A phenylalanine on a loop between two helical stretches was the landmark of this site, with arginines on one side and a hydrophobic patch on the other. The target was GfV-B65-ORF1 from Ichnoviriform, possibly just one domain of it, and the binder was a 126-residue nanobody.

Target: MIICLSLFFRSSIATMSGHLGGSEWVDKLVADIIACDNELQAYTQLEKIGTDEKIKMATIRAKKEMLIVELRRAVRFWSVVPAYIKDIILSSTM

Starting nanobody: QVQLQESGGGLVMTGGSLRLSCAVSGRTSSLYAMAWFRQAPGKEREFVSGMFLDDGASYSADSVKDRFTISRDKTKNTVYLQMNSLKPEDTAVYYCAADTTGLSINVNDKSLYNYWGQGTQVTVSS

A model of the two together, with the target as the first chain:
């Protein structure tokens, strides 16, 4: 939870600077999305998932969704988007 | 489903202007992106200009960016391509394309558009 929130704040700050993606910014967005997925996967391996865990998972999913929106905005005018980025975006849309 | 109907094509002299229209009907609430592509004889279909409908951000190919402008009339569910300073190299069939799935990632990737019009011929004579 804390790691994803911290990365989310940095991503929002970069977006507030008014620049649509360079490769460094896109790399950070991808890393932040992977971190959210890793945290979510850790929760699904718990024997019991209570109300507190469900709330935390929902928060991480909401953050991941916002990071995907930023990733889409960062690459939308690239002439070529690498396949791994397309896979990240399309898997979340489907 | 949506249907796309292009209009406004025709014959025009070099240096002239033309405005293409793409009227969208059907289930338009799912429209995510719209774009114009063109195909000259013997060439592959290439991106011309496109826009994301959520915020209206648009991009035109380098070869046309100072001459062609994409725009939208939300009230008519219509997207336009204003073409100025036309050249013989602009001669092509122009296609309107739409993405209703939200799968468009970069606006110029034709593989992510799931609806296409039949095309309208633009011929620029010298």
């Amino acid at each position: 939870m804390i790691i994803c929130l911290s990365l989310f704040f940095r991503s929002s700050i970069a977006t507030m600077s008014g620049h649509l993606g360079g490769s460094e910014w896109v790399d950070k967005l991808v890393a932040d999305i992977i971190a959210c997925d890793n945290e979510l996967q850790a929760y699904t391996q718990l024997e019991k998932i209570g109300t507190d865990e469900k709330i935390k998972m929902a928060t991480i999913r909401a953050k991941k969704e916002m990071l995907i929106v930023e990733l889409r905005r960062a690459v939308r005018f690239w002439s070529v988007v690498p396949a791994y980025i397309k896979d990240i975006i399309l898997s979340s849309t489907m | 489903q949506v249907q796309l109907q292009e209009s406004g094509g025709g014959l025009v002299m070099t240096g002239g202007s033309l405005r293409l229209s793409c009227a969208v009907s059907g289930r338009t609430s799912s429209l995510y992106a719209m774009a114009w592509f063109r195909q000259a004889p013997g060439k592959e279909r290439e991106f011309v200009s496109g826009m994301f409908l959520d915020d209206g951000a648009s991009y035109s190919a380098d070869s046309v960016k100072d001459r062609f402008t994409i725009s939208r009339d939300k009230t008519k569910n219509t997207v336009y391509l204003q073409m100025n300073s036309l050249k013989p190299e602009d001669t092509a069939v122009y296609y309107c394309a739409a993405d209703t799935t939200g799968l468009s990632i970069n606006v110029n990737d034709k593989s992510l558009y799931n609806y296409w019009g039949q095309g309208t011929q633009v011929t620029v004579s010298s």

Every structure here was predicted, and every verdict on binding came from evaluating those models rather than from an experiment. Numbering runs sequentially along each chain, with no antibody scheme, and all mutations were in the nanobody.

In the starting model, CDR2 lay against target Arg73, Arg76 and that phenylalanine, Phe77. CDR3 ran from target Arg72 along the loop and onto the patch formed by Val81, Ile89 and Leu90. This design served as the initial running best.

Asp54→Leu + Asp109→Gln was predicted to bind far less strongly than the running best. Asp54 in CDR2 had formed a salt bridge with target Arg76, and Asp109 in CDR3 another with target Lys86. Neither replacement carried a charge, and the variant could not be placed reliably. Removing both acids from a basic surface was a plausible cause.

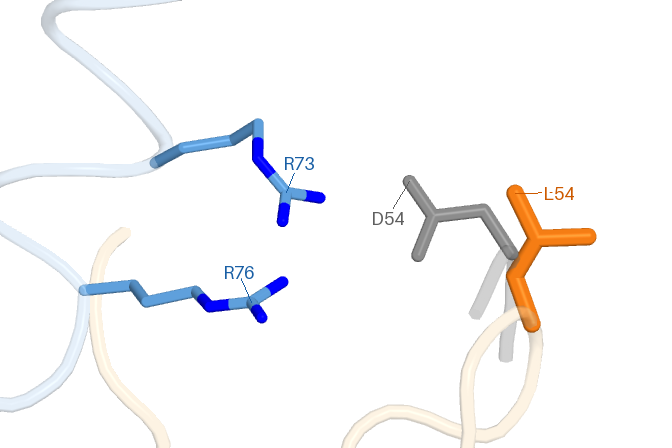
Asp54→Leu near target Arg73 and Arg76, with the old side chain gray, the new one orange and target residues blue. Here and below, any dashes link polar atoms that lie close in one sampled model; the text goes by what most predictions agree on, which may be fewer bonds.

It would seem from the prediction that Asp55→Gln + Ile105→Met left affinity much lower. Asp55 in CDR2 had paired with target Arg73 and Arg76, while Ile105 in CDR3 had nestled among target Val81, Lys86, Ile89 and Leu90. No dependable binding mode emerged, and either the lost charge or methionine's longer, more flexible chain could have been responsible.

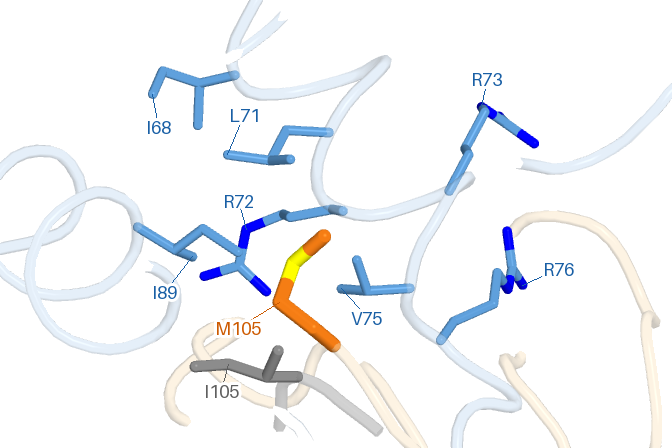
Ile105→Met laid onto the earlier design's pose, with target residues including Arg72, Val75, Arg76 and Ile89.

When Tyr59→Trp + Asn108→Glu was modeled, the complex was essentially unaffected. Tryptophan rested on target Phe77 as the CDR2 tyrosine had. In CDR3, Asn108 had leaned on target Ser79, whereas glutamate only grazed Ser79 and Phe77. Binder Asn106 gained a hydrogen bond to the Ser79 backbone, and the Asp54 salt bridge disappeared. The pair was not kept.

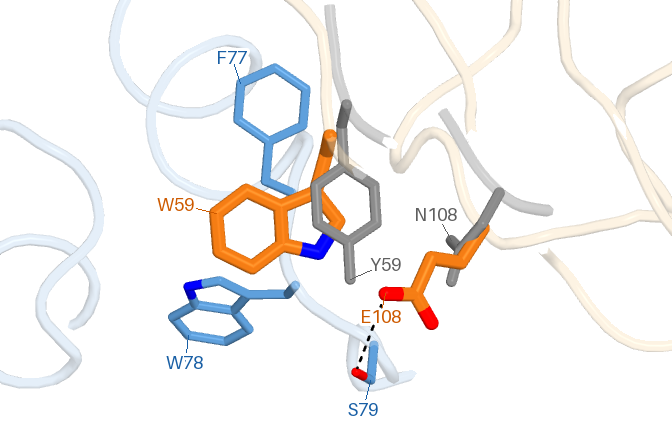
Asn108→Glu and Tyr59→Trp beside target Phe77, Trp78 and Ser79.

The Asp54→Tyr + Ile105→Met variant was expected to bind much more weakly. It gave up the acid facing target Arg76 and again put methionine into the hydrophobic patch, and its placement was uncertain. Each position had now changed in two poorly rated designs, but never alone.

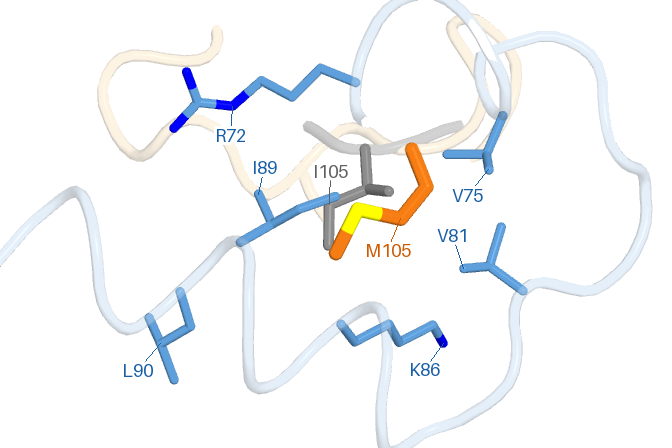
Ile105→Met among target Arg72, Val75, Val81, Lys86, Ile89 and Leu90.

Phe52→Arg + Ser104→Ala left predicted affinity far lower, with no trustworthy pose. Phe52 in CDR2 had lain against target Arg76 and Phe77, and Ser104 in CDR3 had hydrogen-bonded to target Arg72 through its backbone. Alanine could in principle keep that bond, so the likelier problem was trading an aromatic ring for a positive charge beside arginines.

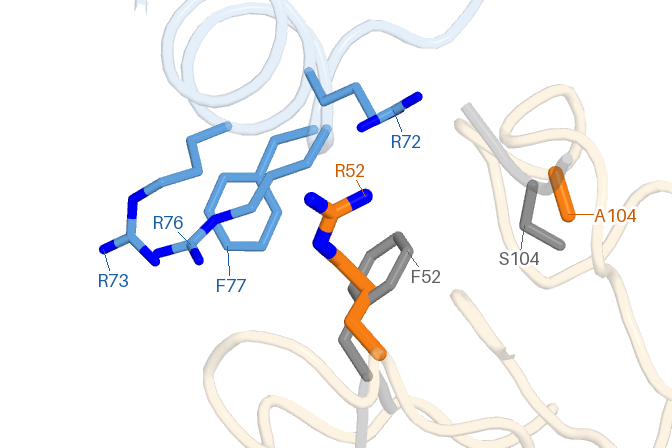
Phe52→Arg and Ser104→Ala with target Arg72, Arg73, Arg76 and Phe77.

Modeling Ser104→Pro gave a destabilized complex. The backbone bond to target Arg72 could no longer be confirmed, because the pose itself was in doubt. Proline restricts the main chain and may have kept CDR3 from taking the shape it needed.

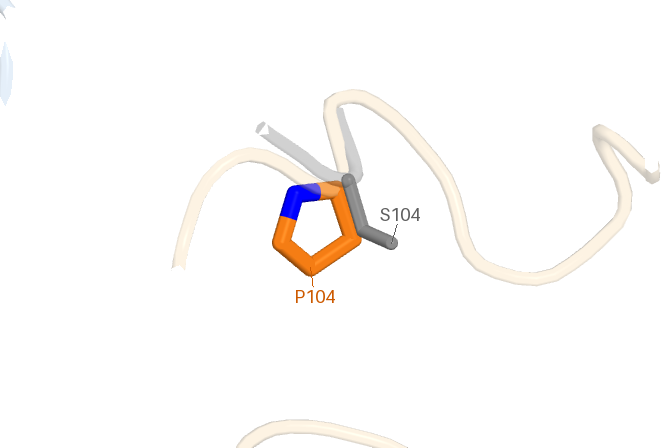
Ser104→Pro, with no target residue close enough to be drawn.

Leu103→Tyr + Asn108→Gln was predicted to bind about as strongly as the running best. Leu103 in CDR3 had covered target Leu90, Thr93 and Met94, and tyrosine retained Leu90 and Met94. Glutamine sat on target Ser79 much as asparagine had. Once more binder Asn106 picked up the Ser79 backbone and Asp54 lost its salt bridge. Both substitutions looked tolerable, but neither was carried forward.

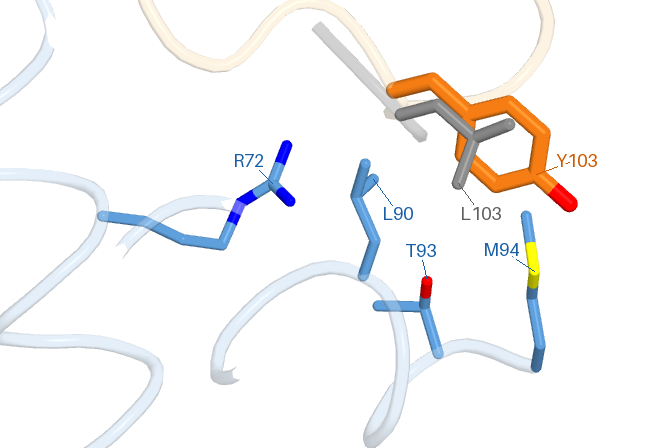
Leu103→Tyr with target Arg72, Leu90, Thr93 and Met94.

It appeared that Gly102→Tyr + Ile105→Val raised the computed affinity. Gly102 in CDR3 had offered only a backbone hydrogen bond to target Arg72. Tyrosine preserved it and laid a ring against Arg72 and Thr93, a sensible match because aromatic faces stack well on arginine. Valine reached the same target residues as isoleucine. Binder Asn106 gained its bond to the target Ser79 backbone, and the Asp54 salt bridge was lost. This became the running best.

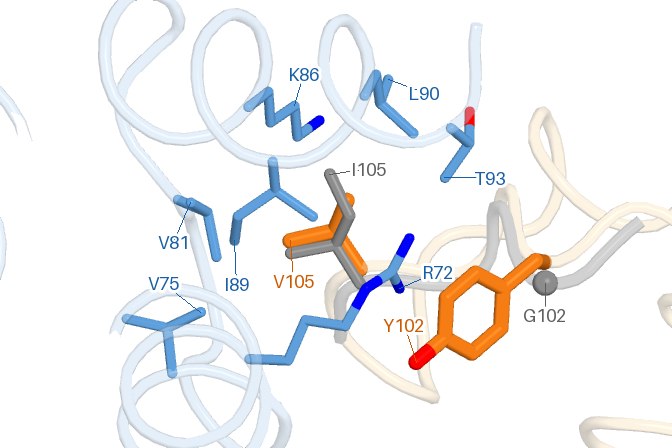
Ile105→Val and Gly102→Tyr with target residues including Arg72, Val81, Ile89, Leu90 and Thr93.

When Tyr32→Arg + Ser58→Gly was modeled, the complex was greatly destabilized and had no clear arrangement. Tyr32 in CDR1 had only brushed target Arg72, and Ser58 in CDR2 had only brushed target Phe77. Such light contacts did not explain the drop, though charge repulsion or a loosened CDR2 might have contributed.

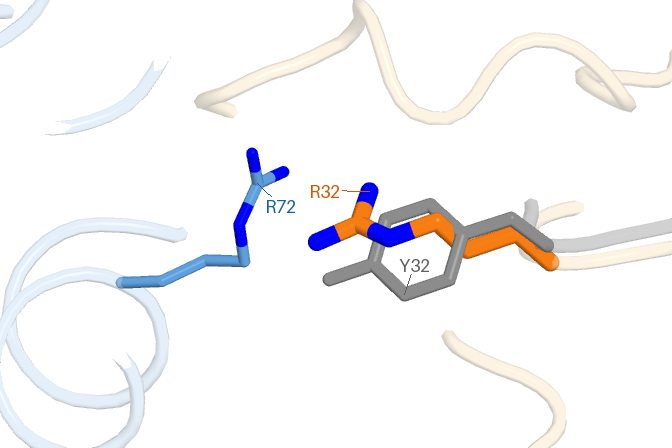
Tyr32→Arg near target Arg72.

The Asp54→Asn variant was predicted to bind less strongly. By now Asp54 made only glancing contact with target Arg76, and asparagine made no consistent contact at all. Since the two are nearly the same size, the negative charge probably helped near the arginines even without a salt bridge. That would also fit the earlier leucine and tyrosine designs.

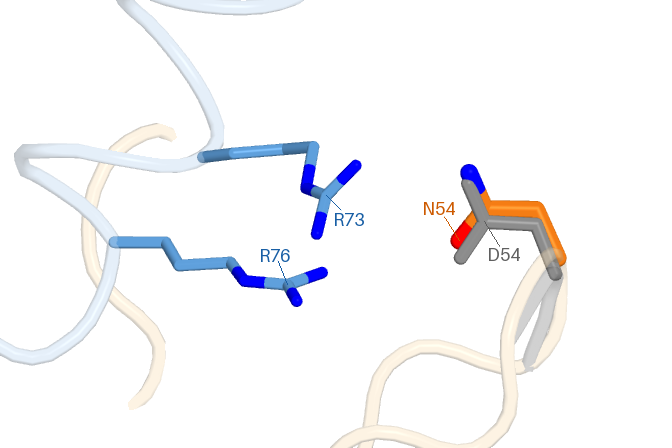
Asp54→Asn near target Arg73 and Arg76.

Tyr32→Glu + Val105→Glu sharply lowered the expected affinity and gave no credible pose. The CDR1 ring near target Arg72 was gone, and a carboxylate replaced the valine in the hydrophobic patch. Burying a charge there would be costly despite the nearby target Lys86. Still, both designs that replaced Tyr32 fared badly, so it may have mattered too.

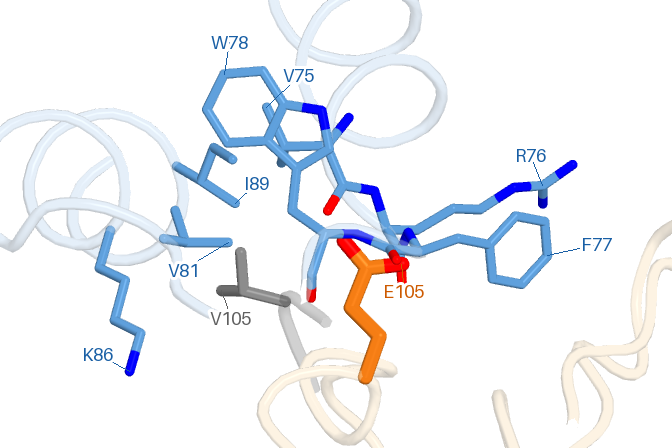
Val105→Glu laid onto the earlier design's pose, with target residues including Val75, Val81, Lys86 and Ile89.

Modeling the reversion Tyr102→Gly gave a less stable complex. The backbone bond to target Arg72 survived, but the packing against Arg72 and Thr93 vanished, and a new hydrogen bond from binder Tyr32 to Arg72 did not make up for it. This isolated the tyrosine's contribution, and Tyr102 stayed.

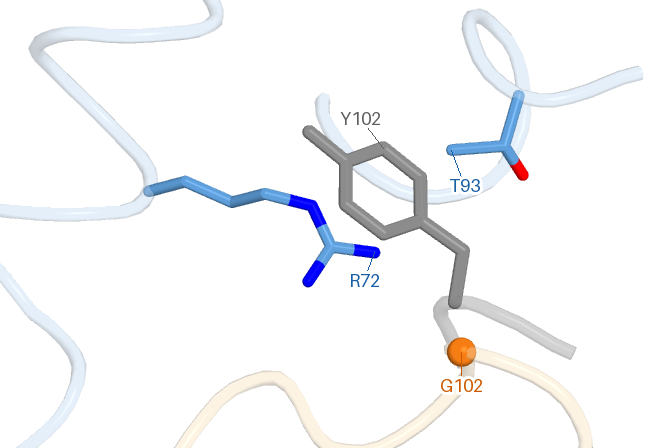
Tyr102→Gly beside target Arg72 and Thr93.

Tyr59→Glu + Thr101→Ser was predicted to bind more strongly, and became the running best. Glutamate still lay against target Phe77, while position 101 in CDR3 had no lasting target contact before or after. The contacts did not explain the gain. Extra negative charge may have suited this basic site, but neither mutation was tested alone.

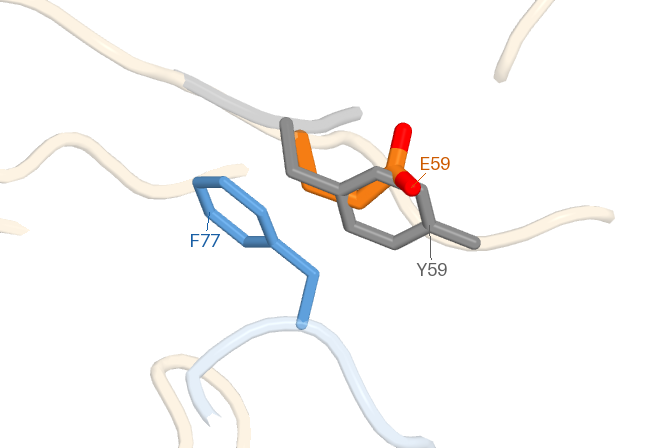
Tyr59→Glu next to target Phe77.

By the prediction, Val105→Trp + Asp109→Val left affinity far lower, and the binding mode was unresolved. Tryptophan was probably too bulky for the space among target Val81, Ile89 and Leu90, and valine at 109 could not form the salt bridge to target Lys86. Either might have been enough.

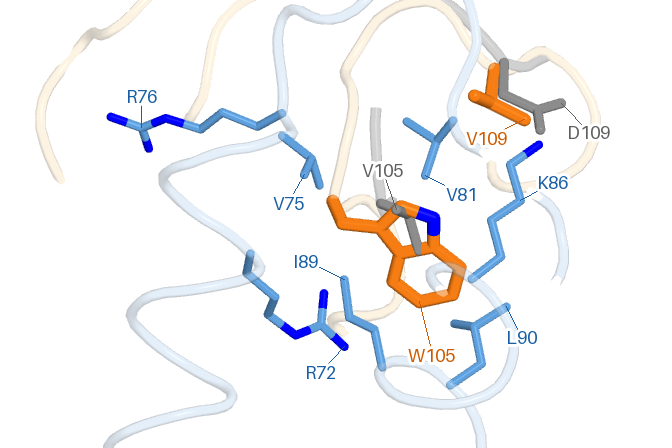
Val105→Trp and Asp109→Val laid onto the earlier design's pose, with target residues including Val81, Lys86, Ile89 and Leu90.

When Ser104→Val was modeled, the complex was stabilized, and this became the running best. The backbone bond to target Arg72 remained and the side chain added no contact. Binder Asn106 even lost its packing on target Arg76 and its bond to the Trp78 backbone. With no contact to account for the gain, one possibility was that branched valine favored a CDR3 shape that proline could not adopt.

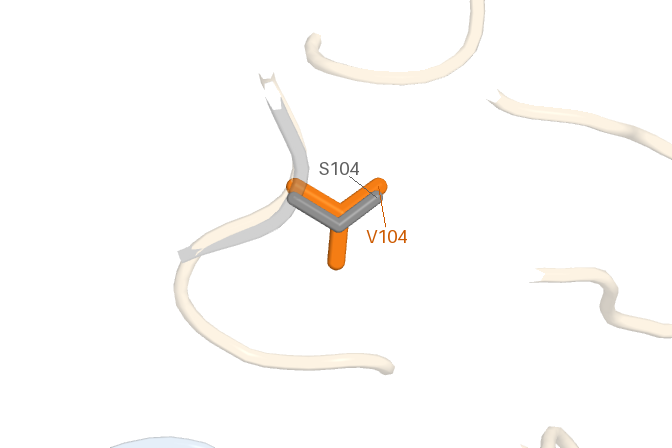
Ser104→Val, with no target residue near enough to be shown.

The Tyr102→Val + Val107→Glu variant was expected to bind far less strongly, and could not be positioned with confidence. It removed the ring from target Arg72 and Thr93, already shown to help in the models. Val107 in CDR3 had touched target Phe77 and made a main-chain hydrogen bond with the Arg76 backbone, so a charge in that close-fitting spot may have added to the loss.

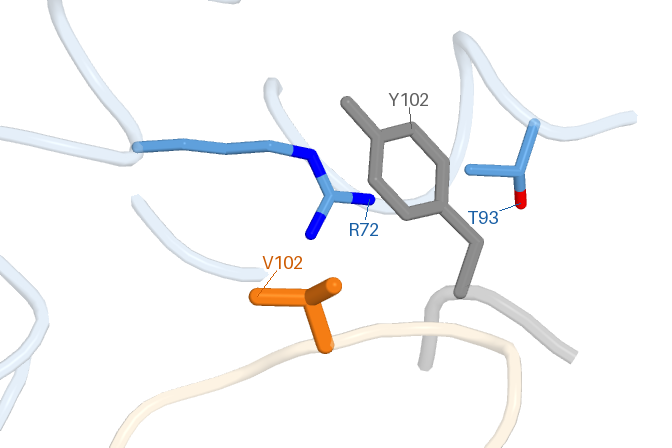
Tyr102→Val laid onto the earlier design's pose, beside target Arg72 and Thr93.

It would seem that Asn106→Trp left predicted affinity much lower. This CDR3 asparagine had rested on target Val81 and, in earlier models, bonded to the backbone of the target loop. With tryptophan no convincing pose was found, suggesting too little room for a large ring.

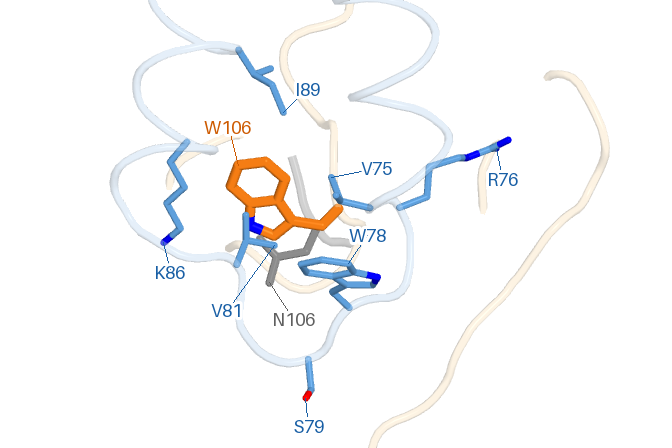
Asn106→Trp with target residues including Trp78, Ser79 and Val81.

In the model, Ser58→Thr + Asn108→Tyr destabilized the complex. Threonine skimmed target Phe77 as serine had. Asn108 had touched target Ser79 and bonded to its backbone, whereas tyrosine bonded to the Phe77 backbone and spread over Phe77, Trp78 and Ser79. Binder Asn106 also gained bonds to the Trp78 and Ser79 backbones. These added contacts left the weaker prediction unexplained.

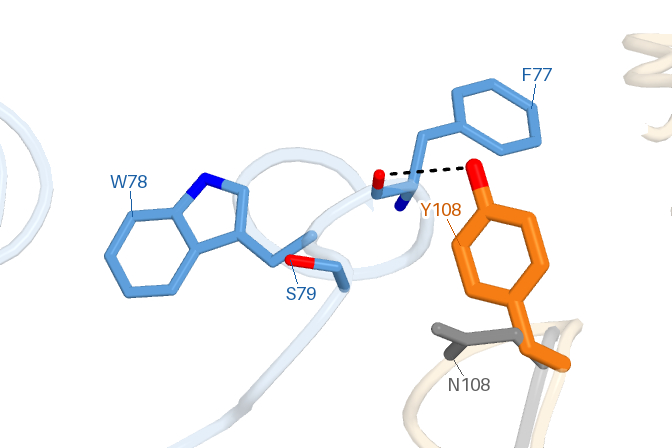
Asn108→Tyr with target Phe77, Trp78 and Ser79.

The best design overall carried Tyr59→Glu + Thr101→Ser + Gly102→Tyr + Ser104→Val + Ile105→Val. It was predicted to bind far better than the start, with a confidently modeled interface.

Final nanobody: QVQLQESGGGLVMTGGSLRLSCAVSGRTSSLYAMAWFRQAPGKEREFVSGMFLDDGASESADSVKDRFTISRDKTKNTVYLQMNSLKPEDTAVYYCAADTSYLVVNVNDKSLYNYWGQGTQVTVSS

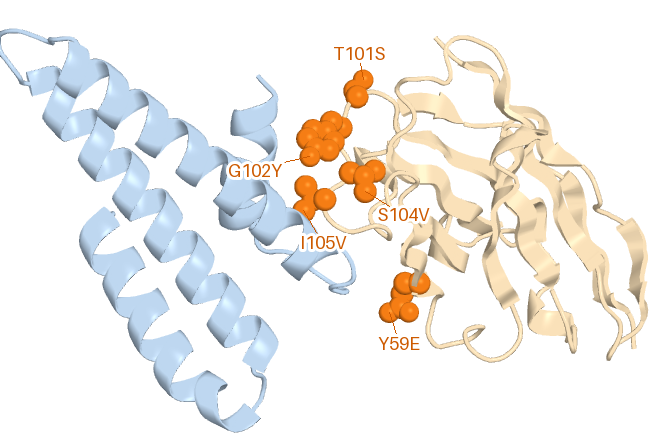
The whole final complex, with the target pale blue, the binder pale orange and side chains that differ from the start as orange spheres.

For this target, the predictions favored a CDR3 with tyrosine at 102 against target Arg72 and Thr93, valine at 104, and a compact, branched hydrophobe at 105 in the Val81, Ile89 and Leu90 patch. Backbone hydrogen bonds from binder positions 102 and 104 to target Arg72, and from 107 to Arg76, ran through the interface. Binder Phe52 and Val107 covered target Phe77, and the small Asn106 sat on Val81. Acids suited the basic surroundings: binder Asp54 and Asp55 near target Arg76, and Asp109 at Lys86. Positions 59 and 103 looked more permissive.

The predictions argued against proline at 104, tryptophan at 106, glycine at 102 and neutralizing Asp54. On the weaker evidence of paired mutations, they also disfavored long, bulky or charged residues at 105, glutamate at 107, arginine at 52, and losing Tyr32, Asp55 or Asp109.